Refining a minibinder against a dromaiocalcin-1-like protein

The target was a dromaiocalcin-1-like protein from Characoidei, possibly a single domain of it: MVHSPQLVLVQKNMTWEEALNYCRDTYTDLASLTSYEENALAVRKSTAAEVSHVWIGLHFVVRYWIWVDGHALEYKAWSGDEDPKCPARNLRCGALETDTNTWTHRDCGEKLNFLCYKK

The starting binder was a helical miniprotein of 68 residues: NKIIDKIIKELPEFKEEVIKEMGEDSEAYKEFQRIADELKKHQGDEEAMKEALWRLRKLQEEVERAAQ

The predicted pose of the binder on its target:
């Protein structure tokens, strides 16, 4: 039987990079949300804990947004119609907005709660 | 992963930026060469690709900071 990964909400306020390092040290990786169902689960977990903004594994590399864990970015839930195309230098990390079930790009130095994956 | 293939296709243009801002003899350009090699040689090795992409992001931040 294949071991299914689980989303873990970490209620610590960290920058995006600190959150990435925490997830990679403690669990597996900063979470990717690759389907409507995974996005909804992430929203439910965060809402149940009364957390409105959480870091997820979205970051911008060279000219493209990617999941830091290597999953394909095919399912998209950006708050706008499309990927943010020319994000300012400090706004190149993605967060889940639980009120709208959407993703926004935000200042990577902002300290937020975050979602990890656990194998 | 189509996005990673697109990033690899952008590497020649990014290479020129690294050389312009940092120089061909720089540690930054040596790091670019290592990253580019890892991205091309280890397709299918998920952990190697994740590490290389993270290093590429850090290098881009360094180069952009130098360019102001």
């Amino acid at each position: 039987m294949v071991h299914s990964p689980q989303l873990v909400l970490v209620q610590k306020n960290m920058t995006w990079e600190e959150a990435l390092n925490y997830c990679r040290d403690t669990y597996t990786d900063l979470a990717s949300l690759t389907s409507y169902e995974e996005n909804a689960l992430a929203v439910r977990k965060s809402t149940a804990a009364e957390v409105s903004h959480v870091w997820i594994g979205l970051h911008f590399v060279v000219r493209y947004w990617i999941w830091v864990d290597g999953h394909a970015l095919e399912y998209k839930a950006w708050s706008g119609d499309e990927d943010p195309k020319c994000p300012a230098r400090n706004l190149r990390c993605g967060a889940l907005e639980t009120d709208t079930n959407t993703w926004t790009h935000r200042d990577c130095g902002e300290k937020l709660n975050f979602l990890c994956y656990k194998k | 992963n189509k996005i990673i293939d697109k990033i690899i296709k952008e590497l020649p243009e990014f290479k020129e930026e690294v050389i312009k801002e940092m120089g061909e003899d720089s540690e930054a350009y040596k790091e670019f060469q290592r990253i580019a090699d890892e991205l091309k040689k280890h397709q299918g090795d998920e952990e190697a690709m994740k590490e290389a992409l993270w290093r590429l992001r850090k290098l881009q931040e360094e180069v952009e900071r130098a360019a102001q």

The site centered on the target's strands and loops from His59 to Leu73, where Val61, Val62, Tyr64 and Ile66 offered a largely hydrophobic surface. Beside it lay a helix bearing Trp16, Glu17, Leu20 and Arg24, while Asp29, Arg63, Arg89 and Arg92 supplied further charges. The binder engaged this site with its first and third helices. All structures here were computed, so every effect on binding is a prediction rather than a measurement.

The double change N1M/R57K brought a predicted loss in complex formation relative to the starting design. Binder Asn1 had hydrogen bonded to the backbone of target Gly70, whereas methionine found no steady partner. In the third helix, Lys57 still lay against target His59 but lacked arginine's hydrogen bond to it and its packing on Val61. Either change could have been responsible.

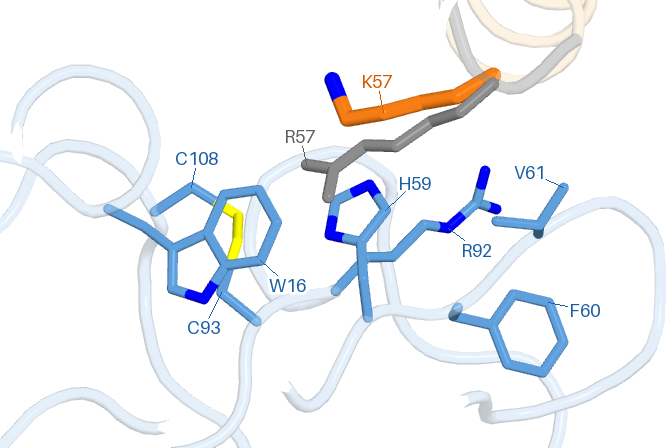
R57K near target His59 and Val61, with the old side chain in gray, the new one in orange and target residues in blue. Here and below, any dashes link polar atoms that lie close in one sampled model; the text goes by what most predictions agree on, which may be fewer bonds.

The binder was next altered by E46P/W54K, and its modelled grip loosened. No reliable binding arrangement emerged, so the new contacts were unknown. Binder Trp54 had covered target Trp16, Glu17, Leu20 and His59, a broad surface for lysine to fill. Glu46 had no steady contact, but proline there may have disturbed the third helix.

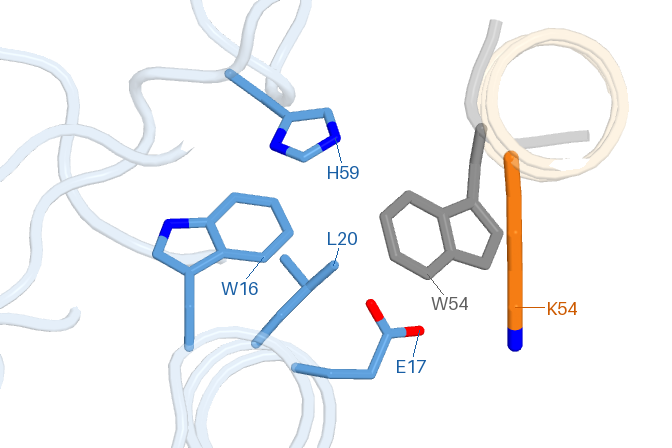
W54K with target Trp16, Glu17, Leu20 and His59.

Mutant K6V/E46D was predicted to bind far more loosely than the current lead, still the starting design, and could not be placed confidently on the target. The long Lys6 side chain in the first helix had rested on target Tyr64. Valine is shorter, and both valine and aspartate suit helices less well than the residues they replaced, though these effects could not be separated.

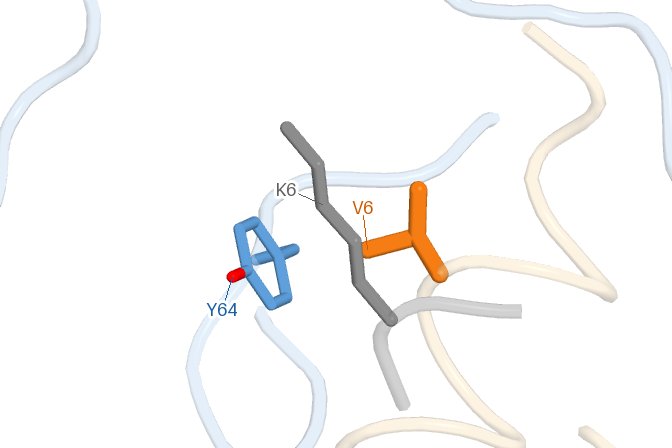
K6V with target Tyr64.

Incorporating I7L reduced predicted affinity. In the first helix, Ile7 had packed on target Tyr64, and leucine reached Val61 and Val62 as well. Meanwhile, binder Trp54 lost contact with target His59. Wider contact at one position evidently did not guarantee a better interface.

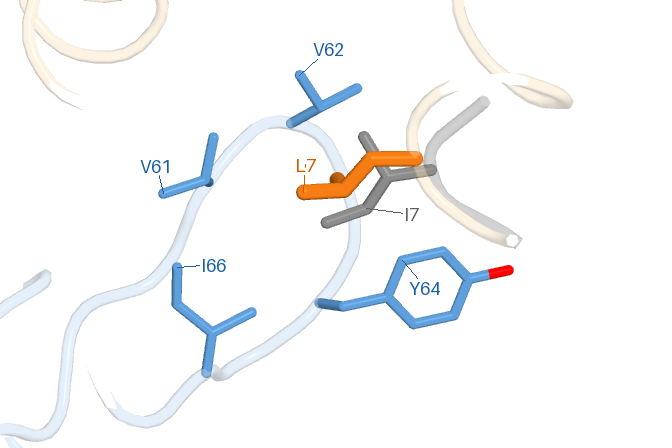
I7L with target Val61, Val62, Tyr64 and Ile66.

For I7L/R57M, the computed consequence was a gain in binding. Leu7 packed on the target's two valines, without Tyr64. Met57 gave up arginine's hydrogen bond but kept contact with target His59 and Val61 and added Trp16, while binder Trp54 lost Trp16 and His59. Since I7L alone had fared worse, the gain pointed to methionine, at least alongside Leu7. Its flexible, uncharged chain probably suited this aromatic and aliphatic patch. This mutant became the current lead.

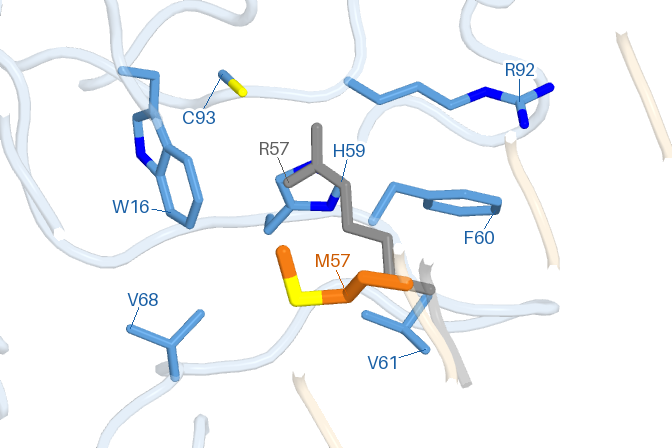
R57M with target Trp16, His59 and Val61.

Altering the binder by I3T left its predicted grip about as it was. Near the start of the first helix, threonine packed on target Ile66 just as isoleucine had, with no steady hydrogen bond from its hydroxyl. The change was not kept.

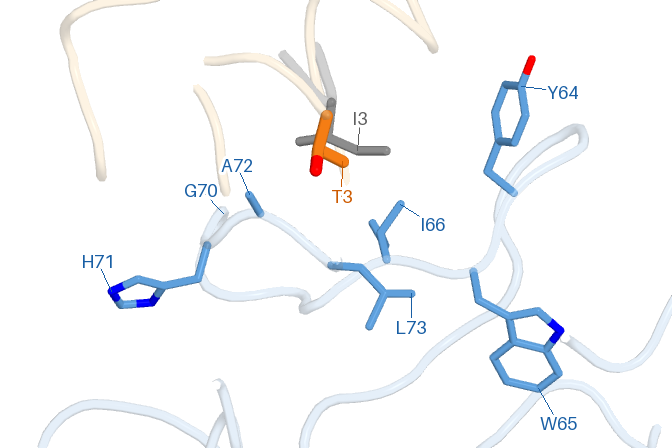
I3T with target Tyr64, Ile66 and Leu73.

Mutant E10S/W54Y was modelled as a tighter binder than the current lead. Ser10 still touched target Arg63 but surrendered glutamate's salt bridge to it, along with the packing and hydrogen bond to Tyr64. Tyr54 kept tryptophan's contact with target Leu20 and hydrogen bonded to Glu17, against which binder Lys58 now also packed. A ring tipped with a hydroxyl plausibly suited these mixed neighbors, but neither change was tested alone. Both were carried forward.

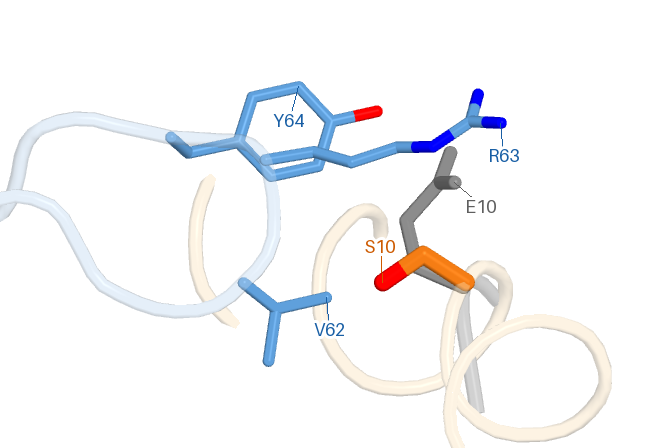
E10S with target Val62, Arg63 and Tyr64.

Introducing Y54L was predicted to lower affinity. Leucine could not hydrogen bond to target Glu17 and only grazed Leu20. Binder Lys58 also stopped packing on Glu17, and Leu7 on Tyr64. Hydrophobicity alone seemed insufficient at position 54, where an aromatic ring had provided more reach.

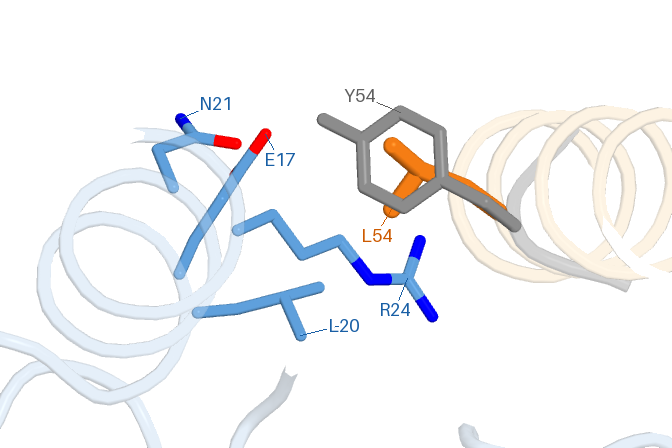
Y54L with target Glu17, Leu20, Asn21 and Arg24.

The effect of M57Y on complex formation was a large predicted loss. Tyrosine kept methionine's contacts with target Trp16 and His59 but traded Val61 for Glu17. The rigid ring apparently could not settle against the valine as the flexible chain had.

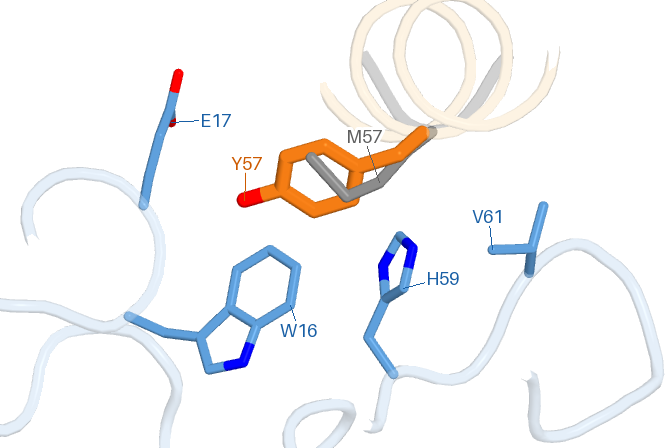
M57Y with target Trp16, Glu17, His59 and Val61.

With Y54L/Q68Y, the binder's modelled hold on the target slackened. Leu54 again lacked the hydrogen bond to target Glu17 and scarcely reached Leu20. At the binder's C terminus, Gln68 had brushed target Arg89, while tyrosine made no lasting contact. Nothing suggested that the added ring could replace the one removed.

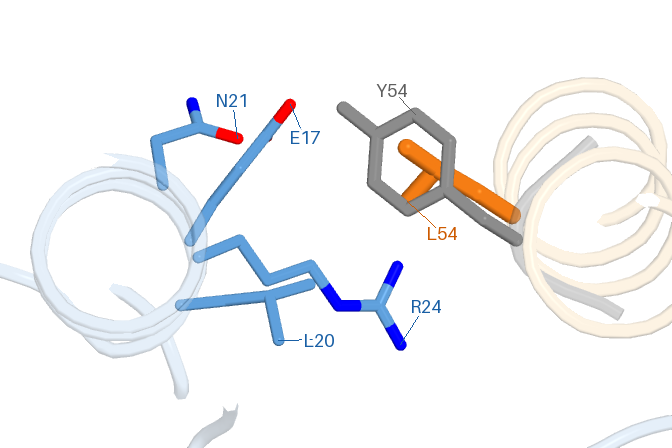
Y54L near target Glu17 and Leu20 in the double mutant.

Mutant M57H was expected to bind much more weakly than the current lead, and no dependable model of its complex emerged. Histidine is shorter, stiffer and more polar than methionine, which had spanned target Trp16, His59 and Val61. Together with the tyrosine result, this suggested that rings fitted poorly here.

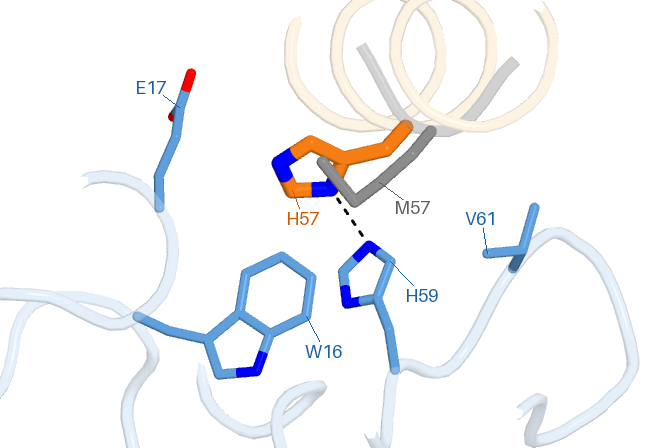
M57H with target Trp16, Glu17, His59 and Val61.

Incorporating L56I decreased computed affinity. From the third helix, Leu56 had packed on both target Val61 and Val62, but isoleucine reached only Val61. Binder Glu13 gained packing on target Arg63, yet Asn1 lost its bond to Gly70 and Leu7 its contact with Tyr64. Moving the branch closer to the backbone probably spoiled the fit against the valine pair.

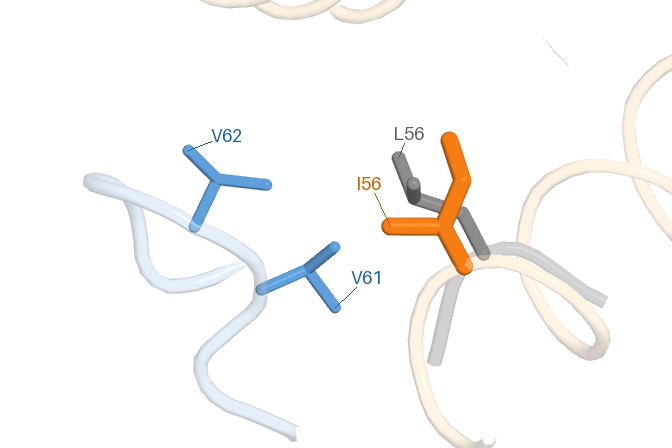
L56I with target Val61 and Val62.

I3T, made this time in a lead containing Ser10 and Tyr54, gave a predicted gain in binding. Threonine retained the packing on target Ile66 and now hydrogen bonded to the backbone of Leu73, although binder Leu7 lost Tyr64. That bond, absent in the earlier attempt, may explain the difference, and it showed why a neutral change can be worth retesting in a new background. Thr3 was kept.

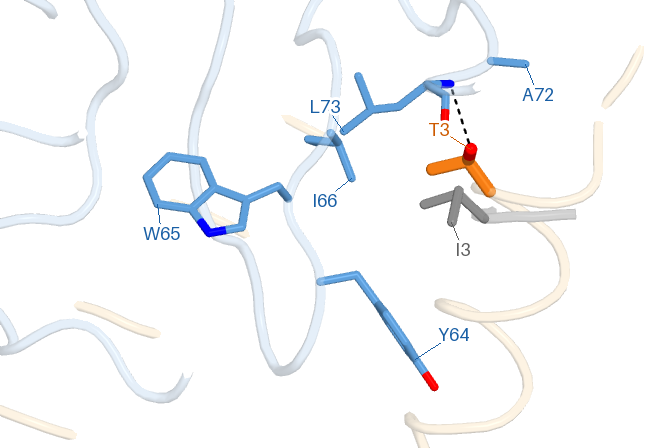
I3T with target Ile66, Ala72 and Leu73.

The binder was then altered by E38I, which tightened its predicted grip. Position 38 lay in the second helix, and neither residue made steady contact with the target, so the contacts did not explain the gain. An effect on the binder's own fold or charge was possible. The change joined the current lead.

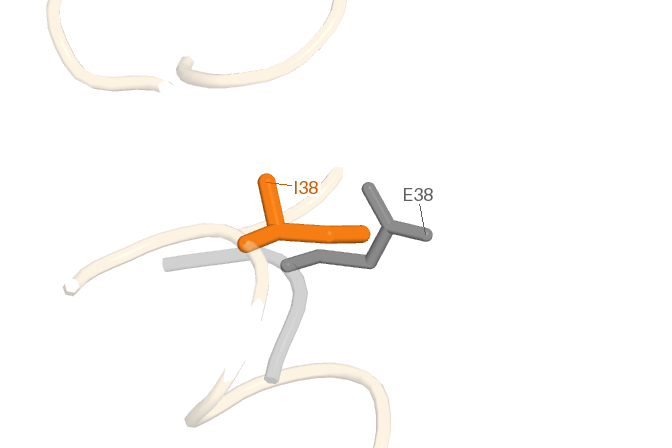
E38I, with no target residue close enough to be drawn.

Mutant L7W/L53A was computed to be a far looser binder than the current lead. Where Leu7 had packed on target Val62, tryptophan lay against Val61, Tyr64 and Ile66 and hydrogen bonded to the Val61 backbone. Ala53, however, only skimmed Val61 and Ile66, losing leucine's firm packing on the latter. Binder Gln60 gained packing on Val62, but Asn1 and Lys50 lost their bonds to the target backbone. Redistributing bulk between the helices may have shifted the whole binder.

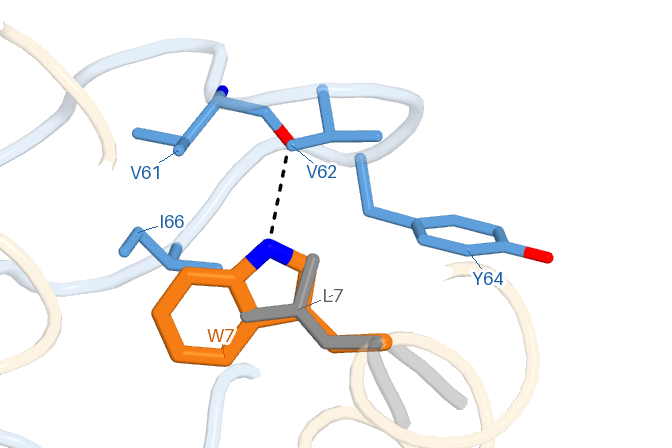
L7W with target Val61, Val62, Tyr64 and Ile66.

Introducing E46L/K50Y sharply reduced predicted affinity. In the current lead, binder Glu46 formed a salt bridge with target Lys119, while Lys50 formed one with Asp29 and hydrogen bonded to the Thr28 backbone. Leu46 made no steady contact, and Tyr50 kept only the packing on target Arg24 and Asp69. Removing the like charge near Arg24 apparently could not repay the lost polar interactions.

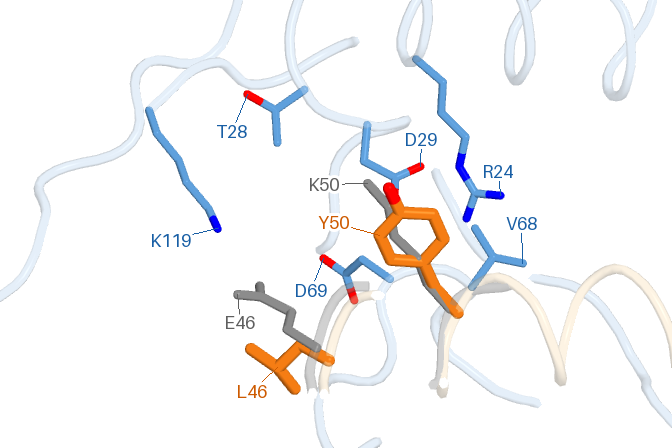
E46L/K50Y with target Arg24, Thr28, Asp29, Asp69 and Lys119.

E13D made no clear difference to predicted complex formation. The shorter aspartate, in the first helix, preserved glutamate's salt bridge with target Arg63 and also packed against it. Either acid seemed adequate, and Glu13 stayed.

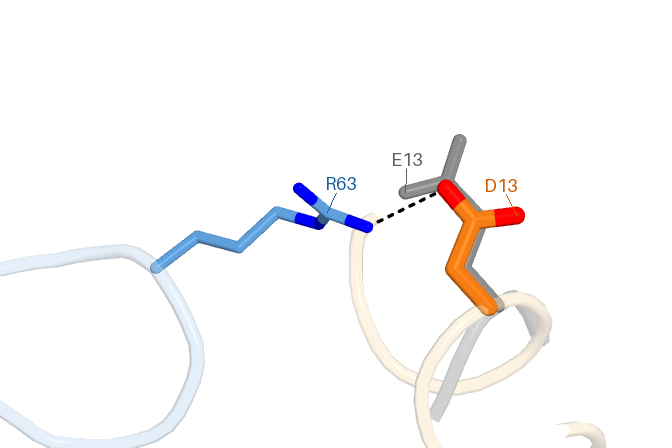
E13D with target Arg63.

The best design overall carried I3T/I7L/E10S/E38I/W54Y/R57M. It had a confidently modelled interface and was predicted to bind far better than the start: NKTIDKLIKSLPEFKEEVIKEMGEDSEAYKEFQRIADILKKHQGDEEAMKEALYRLMKLQEEVERAAQ

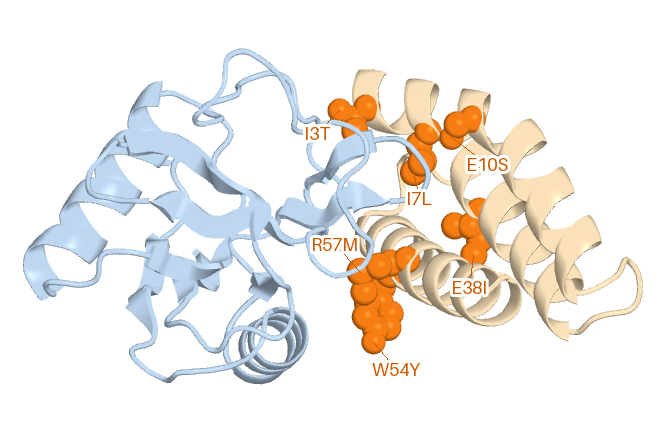
The final complex, with the target in pale blue, the binder in pale orange and side chains differing from the start as orange spheres.

For this target, the predictions favored an aliphatic center, with binder Leu7, Leu53 and Leu56 covering target Val61, Val62 and Ile66, and a flexible Met57 lying across Trp16, His59 and Val61. Around it, they favored side chains that both pack and hydrogen bond: Tyr54 at target Leu20 and Glu17 and, in the later background, Thr3 at Ile66 and the Leu73 backbone. The best model also retained charged pairs at the rim, joining binder Glu13, Glu46, Lys50, Lys58 and Glu64 to target Arg63, Lys119, Asp29, Glu17 and Arg92, respectively, though most were not tested individually. The predictions disfavored rings at binder position 57, leucine at 54 and isoleucine at 56, as well as the paired changes that enlarged 7 while shrinking 53 or removed the charges at 46 and 50.